# Reshaping a nanobody against a DUF6129 family protein

The target, a DUF6129 family protein from Aeromonadaceae: MAAISENLLVQIAAAVAKNGFDKAGRSTVQQQFPDIKLTYCLLDEMGPKEPFREYDGFSLFLVGNSDHCLSLTNILNEATGVVLAEE

The starting binder, a 122-residue nanobody: QVQLQESGGGLVQPGGSLRLSCSASGSTSNIFAMGWYRQALGKQRELVANINMFGLTDYIDSVKGRFTISRDNAKNMVYLQMNSLKPEDTAVYFCNAKARPGPGSRDSEDYWGQGTQVTVSS

The site centers on a helical stretch of the target, Asp44 to Met46. Around it lie strand residues, including Thr39, Leu42, Leu70, Leu72 and Glu86, and the loop residues Pro48, Lys49 and Glu87. The nanobody meets this surface with Phe32 from CDR1, a run of CDR2 from Asn52 to Asp58, and Arg100 and Arg106 from CDR3. Numbering is sequential along each chain and follows no antibody scheme.

Every structure and binding outcome here comes from computation, and none from experiment. Each trial mutates the best binder so far, called the reference, which at first is the starting nanobody.

## Trial 1: Phe32Tyr, Phe54Trp and Arg106Met

Tyrosine in place of Phe32, tryptophan in place of Phe54 and methionine in place of Arg106 make predicted binding far weaker. The variant has no reliable pose, so we can only ask what was disturbed. In the reference, Phe32 rests on the target's Asp44 and Glu45, and Phe54 on its Thr39, Cys41 and Leu70. Arg106 lies against the target's Leu42, forms a salt bridge with Glu86 and hydrogen bonds to the Glu87 backbone. Methionine cannot supply that charge, but both rings also grow, so the cause is unresolved.

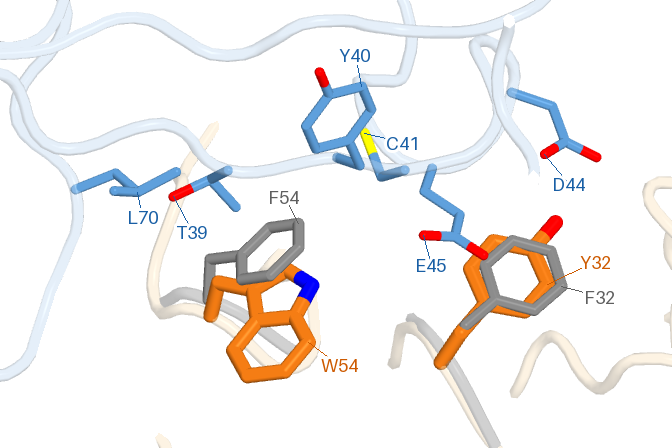
Tryptophan at 54 and tyrosine at 32, laid onto the reference pose near target Thr39, Cys41, Asp44, Glu45 and Leu70, with old side chains gray, new ones orange and target residues blue. Each close-up shows one of several predicted models, with close polar atoms joined by dashes; only those that persist from model to model count as bonds in the text.

## Trial 2: Phe32Trp

Our model suggests that tryptophan in place of Phe32 greatly hinders recognition of the target. This single mutation is enough to leave the complex without a dependable pose. Tryptophan is still aromatic, so I suspect that its larger ring system fits poorly against the target's Asp44 and Glu45.

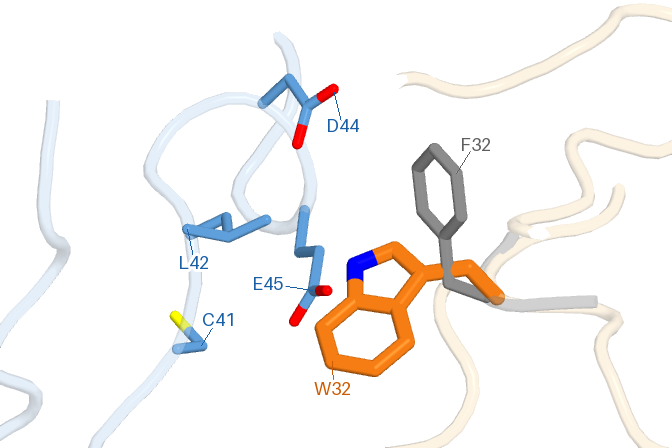
Tryptophan at 32, laid onto the reference pose beside target Asp44 and Glu45.

## Trial 3: Phe32Arg, Thr57Ile and Arg106Tyr

When arginine in place of Phe32, isoleucine in place of Thr57 and tyrosine in place of Arg106 enter the reference, predicted binding declines steeply. No convincing pose emerges. Arginine might seem a natural partner for the target's acidic helix, but it removes the phenyl ring, while tyrosine at 106 gives up the charge that pairs with the target's Glu86. Thr57 bonds to the target's Lys49 through its backbone, which isoleucine could in principle preserve.

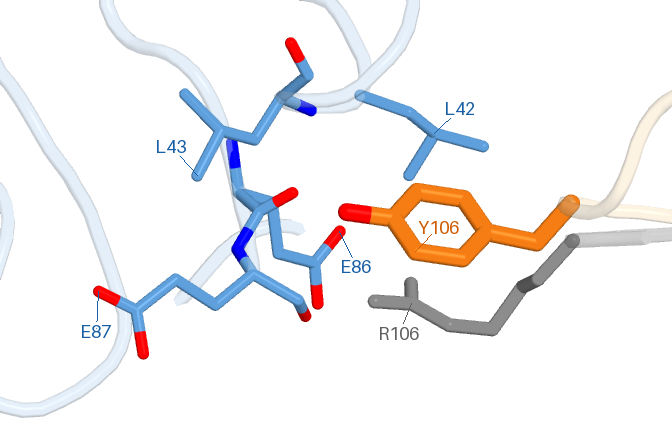
Tyrosine at 106, laid onto the reference pose near target Leu42, Glu86 and Glu87.

## Trial 4: Leu56Val and Ser105Thr

The variant with valine in place of Leu56 and threonine in place of Ser105 looks like a worse binder than the reference in the prediction. Its pose is uncertain. Leu56 in CDR2 nestles among the target's Met46, Lys49 and Leu72, whereas Ser105 in CDR3 only grazes its Leu42. Valine's shorter reach is the likelier problem, though neither mutation is tested alone.

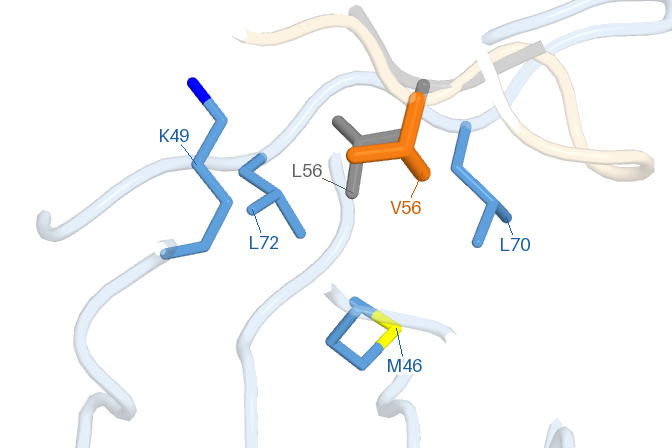
Valine at 56, laid onto the reference pose among target Met46, Lys49, Leu70 and Leu72.

## Trial 5: Gly55Ala

Computed scoring of alanine in place of Gly55 puts it far below the reference. Gly55 hardly meets the target, just brushing Cys69, yet one added methyl group leaves no trustworthy pose. That faint contact does not explain the loss. Perhaps CDR2 needs a backbone conformation that glycine adopts easily, or there is no room for a side chain.

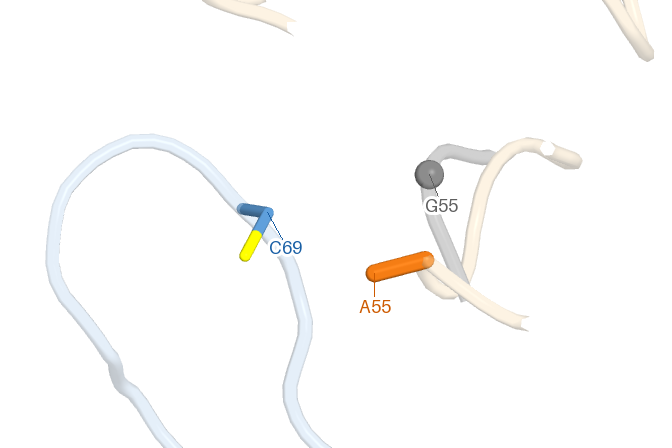
Alanine in place of Gly55, beside target Cys69.

## Trial 6: Phe32Tyr and Ser105His

Two mutations are made to the binder: tyrosine in place of Phe32 and histidine in place of Ser105. The predicted outcome is a large decline in binding, with no settled pose. Tyrosine adds only a hydroxyl to the ring facing the target's Asp44 and Glu45, which may be too much for a snug fit. Histidine adds bulk near the target's Leu42 and could share the blame.

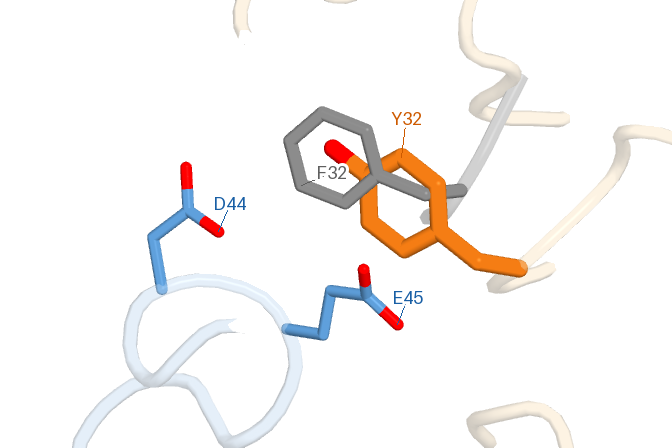
Tyrosine in place of Phe32, beside target Asp44 and Glu45.

## Trial 7: Phe54Tyr

Tyrosine in place of Phe54 makes predicted binding essentially no different. The new ring lies on the same target residues as the old one: Thr39, Cys41 and Leu70. The hydroxyl appears to be accommodated without adding anything useful, and the reference keeps phenylalanine.

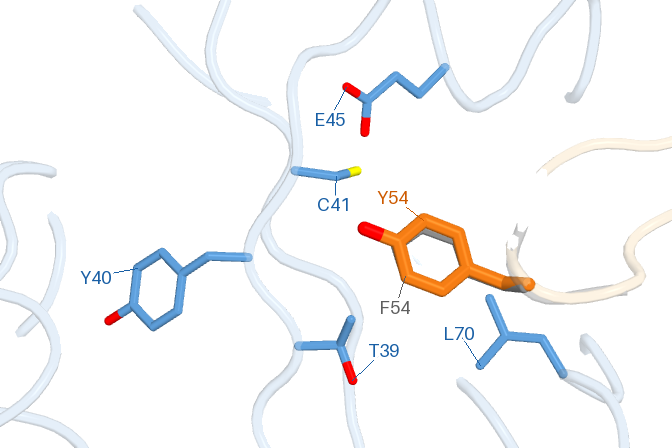
Tyrosine in place of Phe54, near target Thr39, Cys41 and Leu70.

## Trial 8: Phe54Leu, Asp107Thr and Glu109Val

Our model suggests that leucine in place of Phe54, threonine in place of Asp107 and valine in place of Glu109 enhance recognition of the target. All three are carried into a new reference.

Leucine keeps the contact with the target's Thr39 but trades Cys41 and Leu70 for Val83, a natural partner for an aliphatic side chain. Meanwhile the binder's Phe32 loses its packing on the target's Asp44, and Asp58 its packing on Lys49, though that salt bridge survives. Positions 107 and 109 make no lasting contact before or after. Removing their negative charges could help near an acidic surface, but this trial cannot divide the credit.

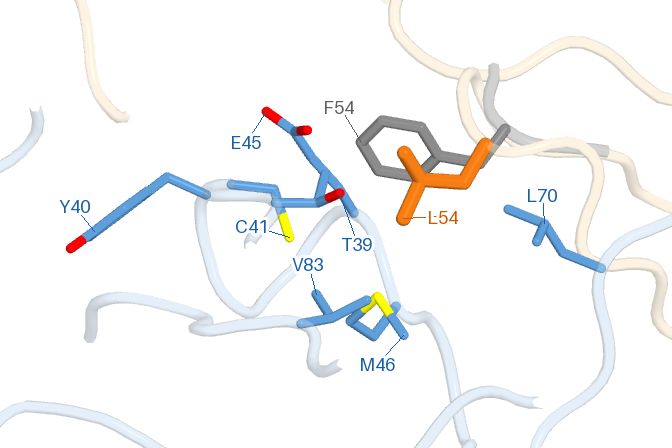
Leucine in place of Phe54, with target Thr39, Cys41, Leu70 and Val83.

## Trial 9: Phe32Tyr and Arg100His

With tyrosine in place of Phe32 and histidine in place of Arg100, predicted binding falls sharply. The model cannot place this variant with confidence. Arg100 in the reference lies along the target's Leu42 and Glu45 and forms salt bridges with Asp44 and Glu45. Histidine, shorter and mostly neutral, is unlikely to reproduce this. Tyrosine at 32 is already suspect, however, so the cost of losing the arginine is not isolated.

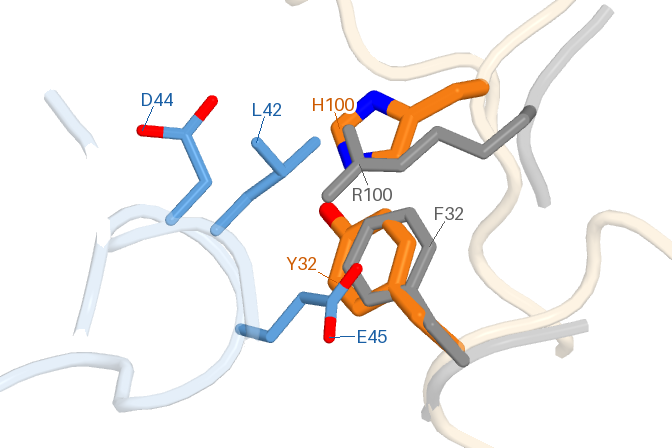
Histidine at 100 and tyrosine at 32, near target Leu42, Asp44 and Glu45.

## Trial 10: Leu54Ile, Leu56Met and Arg100Thr

The variant with isoleucine in place of Leu54, methionine in place of Leu56 and threonine in place of Arg100 is predicted to be a much worse binder than the reference. It yields no credible pose. The CDR2 mutations stay hydrophobic but reshape the side chains on the target's Thr39 and Val83 (position 54) and its Met46 and Leu70 to Leu72 (position 56). Threonine cannot form the salt bridges of Arg100. Any of these could matter.

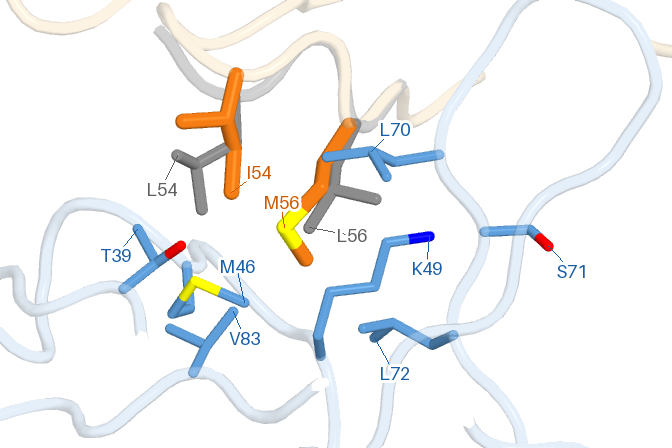
Methionine at 56 and isoleucine at 54, laid onto the reference pose near target Thr39, Met46, Leu70, Leu72 and Val83.

## Trial 11: Asp58Ser and Ser108His

Serine in place of Asp58, together with histidine in place of Ser108, ranks below the reference in predicted binding. Serine still touches the target's Pro48 but loses the salt bridge to Lys49, and is probably too small to offer anything in exchange. Histidine skims the target's Asp44, as Ser108 does. Elsewhere, the binder's Phe32 regains Asp44 while Arg100 loses its packing on Glu45, so the effects are not confined to position 58.

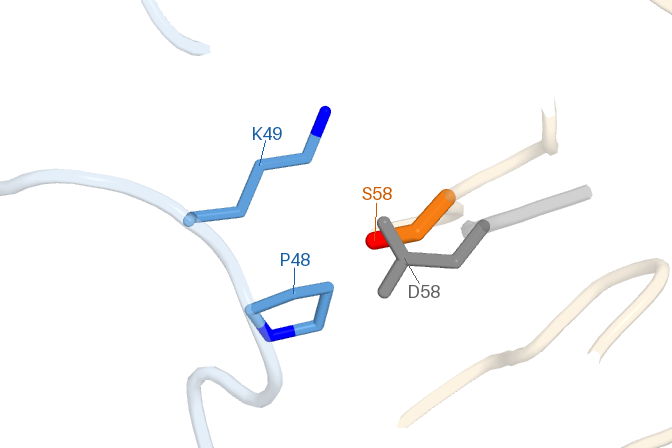
Serine in place of Asp58, beside target Pro48 and Lys49.

## Trial 12: Leu54Phe and Asp58Trp

The binder receives phenylalanine in place of Leu54 and tryptophan in place of Asp58. The computed outcome is an improvement in binding, and this becomes the reference.

Phenylalanine leaves the target's Val83 and covers Thr39, Cys41, Met46 and Leu70. Tryptophan gives up the Lys49 salt bridge but sits on the target's Pro48, and proline rings often pack well against aromatic faces. The binder's Phe32 also recovers the target's Asp44, and its Met53 reaches Glu45. Evidently the salt bridge at 58 is dispensable in this combination.

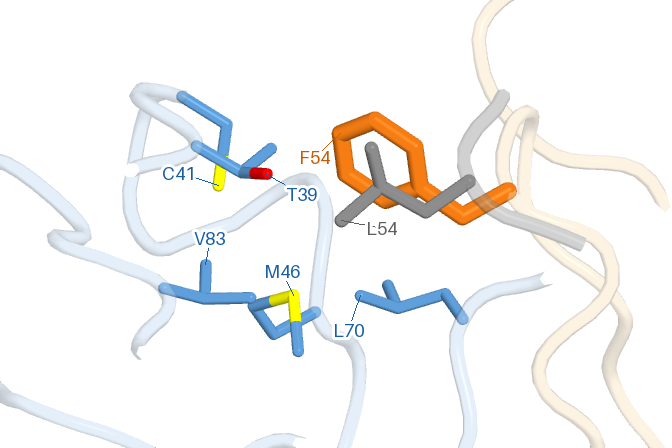
Phenylalanine in place of Leu54, among target Thr39, Cys41, Met46, Leu70 and Val83.

## Trial 13: Phe32Asn

Asparagine in place of Phe32 makes predicted binding much weaker. No reliable pose remains. Although the target's Asp44 and Glu45 are charged, a small polar side chain does not substitute for the ring. Since the larger tryptophan also fares badly alone, I infer that this position depends on phenylalanine's particular size and shape.

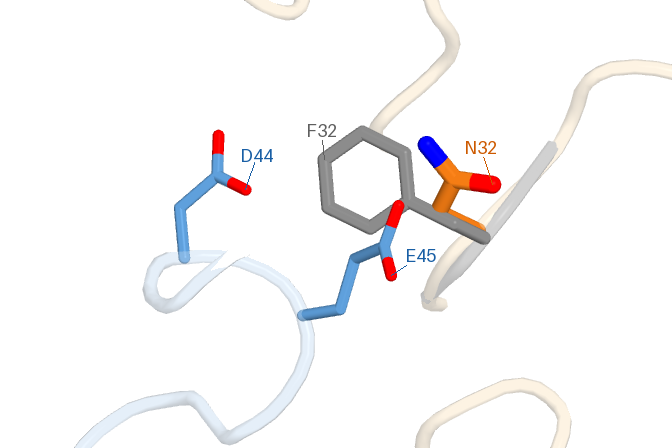
Asparagine at 32, laid onto the reference pose beside target Asp44 and Glu45.

## Trial 14: Phe54Leu

Our model suggests that leucine in place of Phe54, now alongside Trp58, enhances recognition of the target. It is carried forward.

Leucine again settles on the target's Thr39 and Val83. The binder's Leu56 gains the target's Val63 and Ser71, its framework Leu47 meets Pro48, and Trp58 lies on both Pro48 and Lys49. In exchange, the binder loses the packing of Met53 on Glu45 and of Arg106 on Glu86, along with the Thr57 backbone bond to Lys49. Leucine seems to let CDR2 seat more favorably, despite touching less of the target itself.

This design differs from that of trial 8 only by Trp58, so the tryptophan also earns credit of its own.

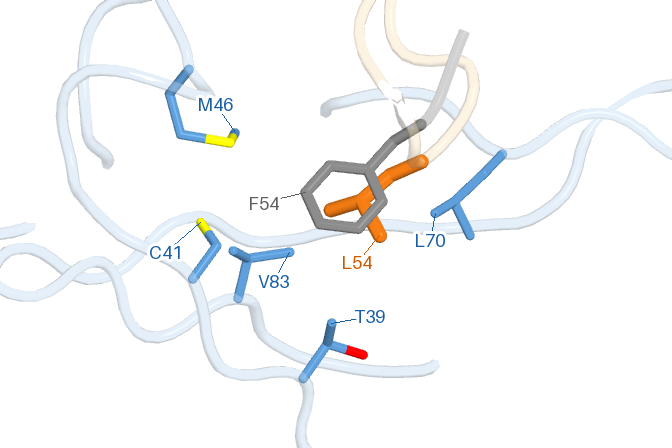
Leucine in place of Phe54, with target Thr39, Met46, Leu70 and Val83.

## Trial 15: Leu54Phe, Trp58Asp and Thr107Gly

When phenylalanine in place of Leu54, aspartate in place of Trp58 and glycine in place of Thr107 are introduced, predicted binding drops a long way. The Asp58 salt bridge and Thr57 backbone bond to the target's Lys49 return, and Phe54 makes a backbone hydrogen bond with its Leu70. But the binder's Leu47 leaves Pro48, and Leu56 loses Val63 and Ser71. The polar bonds apparently do not repay the lost packing. Gly107 has no steady target contact, though it might loosen CDR3.

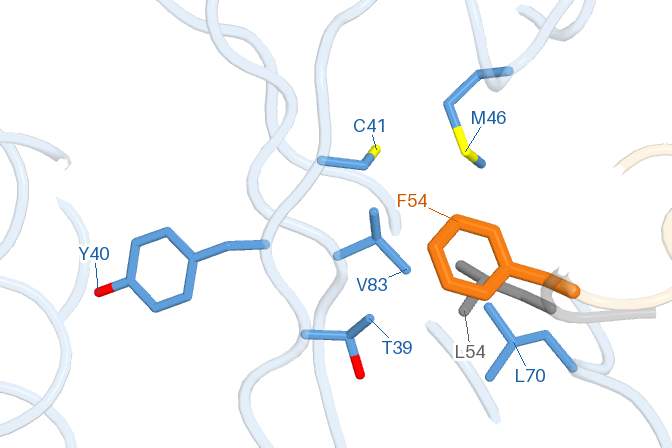
Phenylalanine in place of Leu54, near target Thr39, Cys41, Met46, Leu70 and Val83.

## Trial 16: Phe32Lys and Thr57Tyr

The variant with lysine in place of Phe32 and tyrosine in place of Thr57 looks, in the model, like a far worse binder than the reference. Its pose is unresolved. As in the arginine variant, a positive charge at 32 brings no evident benefit opposite the target's Asp44 and Glu45. Thr57 is only in glancing contact with the target's Lys49, but a bulky ring there could also disturb CDR2.

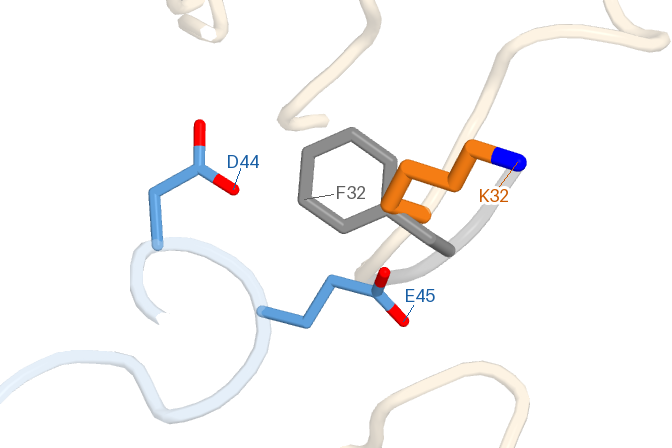
Lysine in place of Phe32, beside target Asp44 and Glu45.

## Trial 17: Leu54Val

Computed scoring places valine in place of Leu54 far below the reference. Valine loses the target's Val83 and merely brushes Thr39 and Leu70. It is hydrophobic but probably too short, since leucine, phenylalanine and tyrosine all reach far enough to pack on Thr39.

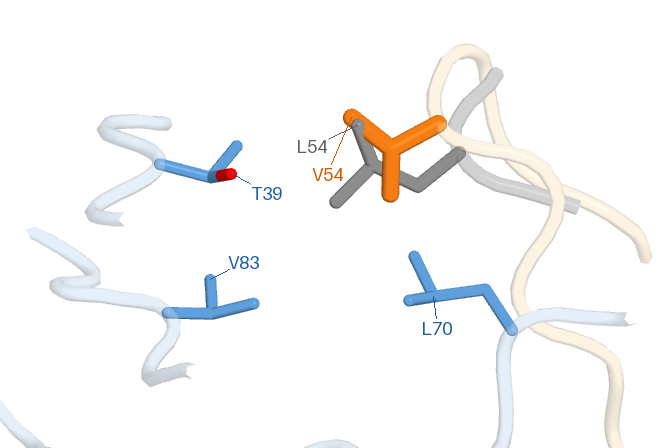
Valine in place of Leu54, near target Thr39, Leu70 and Val83.

## The resulting design

The best design overall comes from trial 14: QVQLQESGGGLVQPGGSLRLSCSASGSTSNIFAMGWYRQALGKQRELVANINMLGLTWYIDSVKGRFTISRDNAKNMVYLQMNSLKPEDTAVYFCNAKARPGPGSRTSVDYWGQGTQVTVSS

It differs from the start by Leu54, Trp58, Thr107 and Val109. Its predicted binding is far better, and its interface is modelled with confidence.

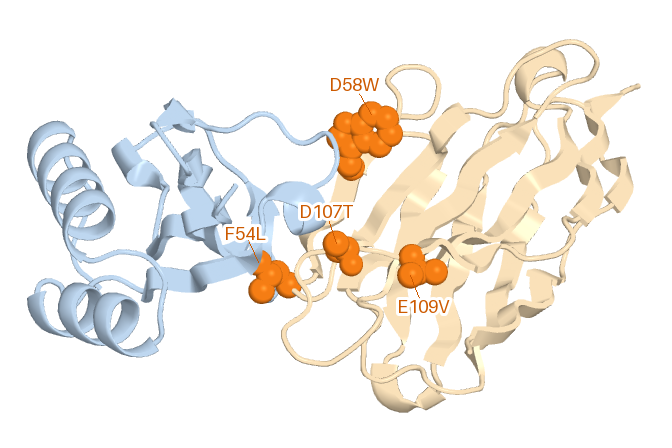
The final complex, with the target pale blue, the binder pale orange and the side chains that differ from the start as orange spheres.

## What this target wants from a binder

At the target's acidic helix, the predictions favor phenylalanine at binder position 32 and arginine at 100, with Asn52 hydrogen bonding to the Glu45 backbone. Arg106 supplies a further positive charge for the target's Glu86. Every variant lacking either arginine fares badly, though always with other mutations present, and Asn52 is never varied.

Across CDR2, the predictions favor well-fitted hydrophobic side chains. Leucine at 54 reaches the target's Thr39 and Val83, and leucine at 56 fills the patch around its Met46, Val63, Leu70 and Leu72. Tryptophan at 58 covers the target's Pro48 and Lys49, assisted by framework Leu47, and is preferred to a salt-bridging aspartate. Thr107 and Val109 are retained, but their own contribution is unknown.

The predictions argue most clearly against replacing Phe32, putting even a methyl group at Gly55, or shortening position 54 to valine. More tentatively, they discourage altering Leu56, putting serine at 58, or giving up either CDR3 arginine.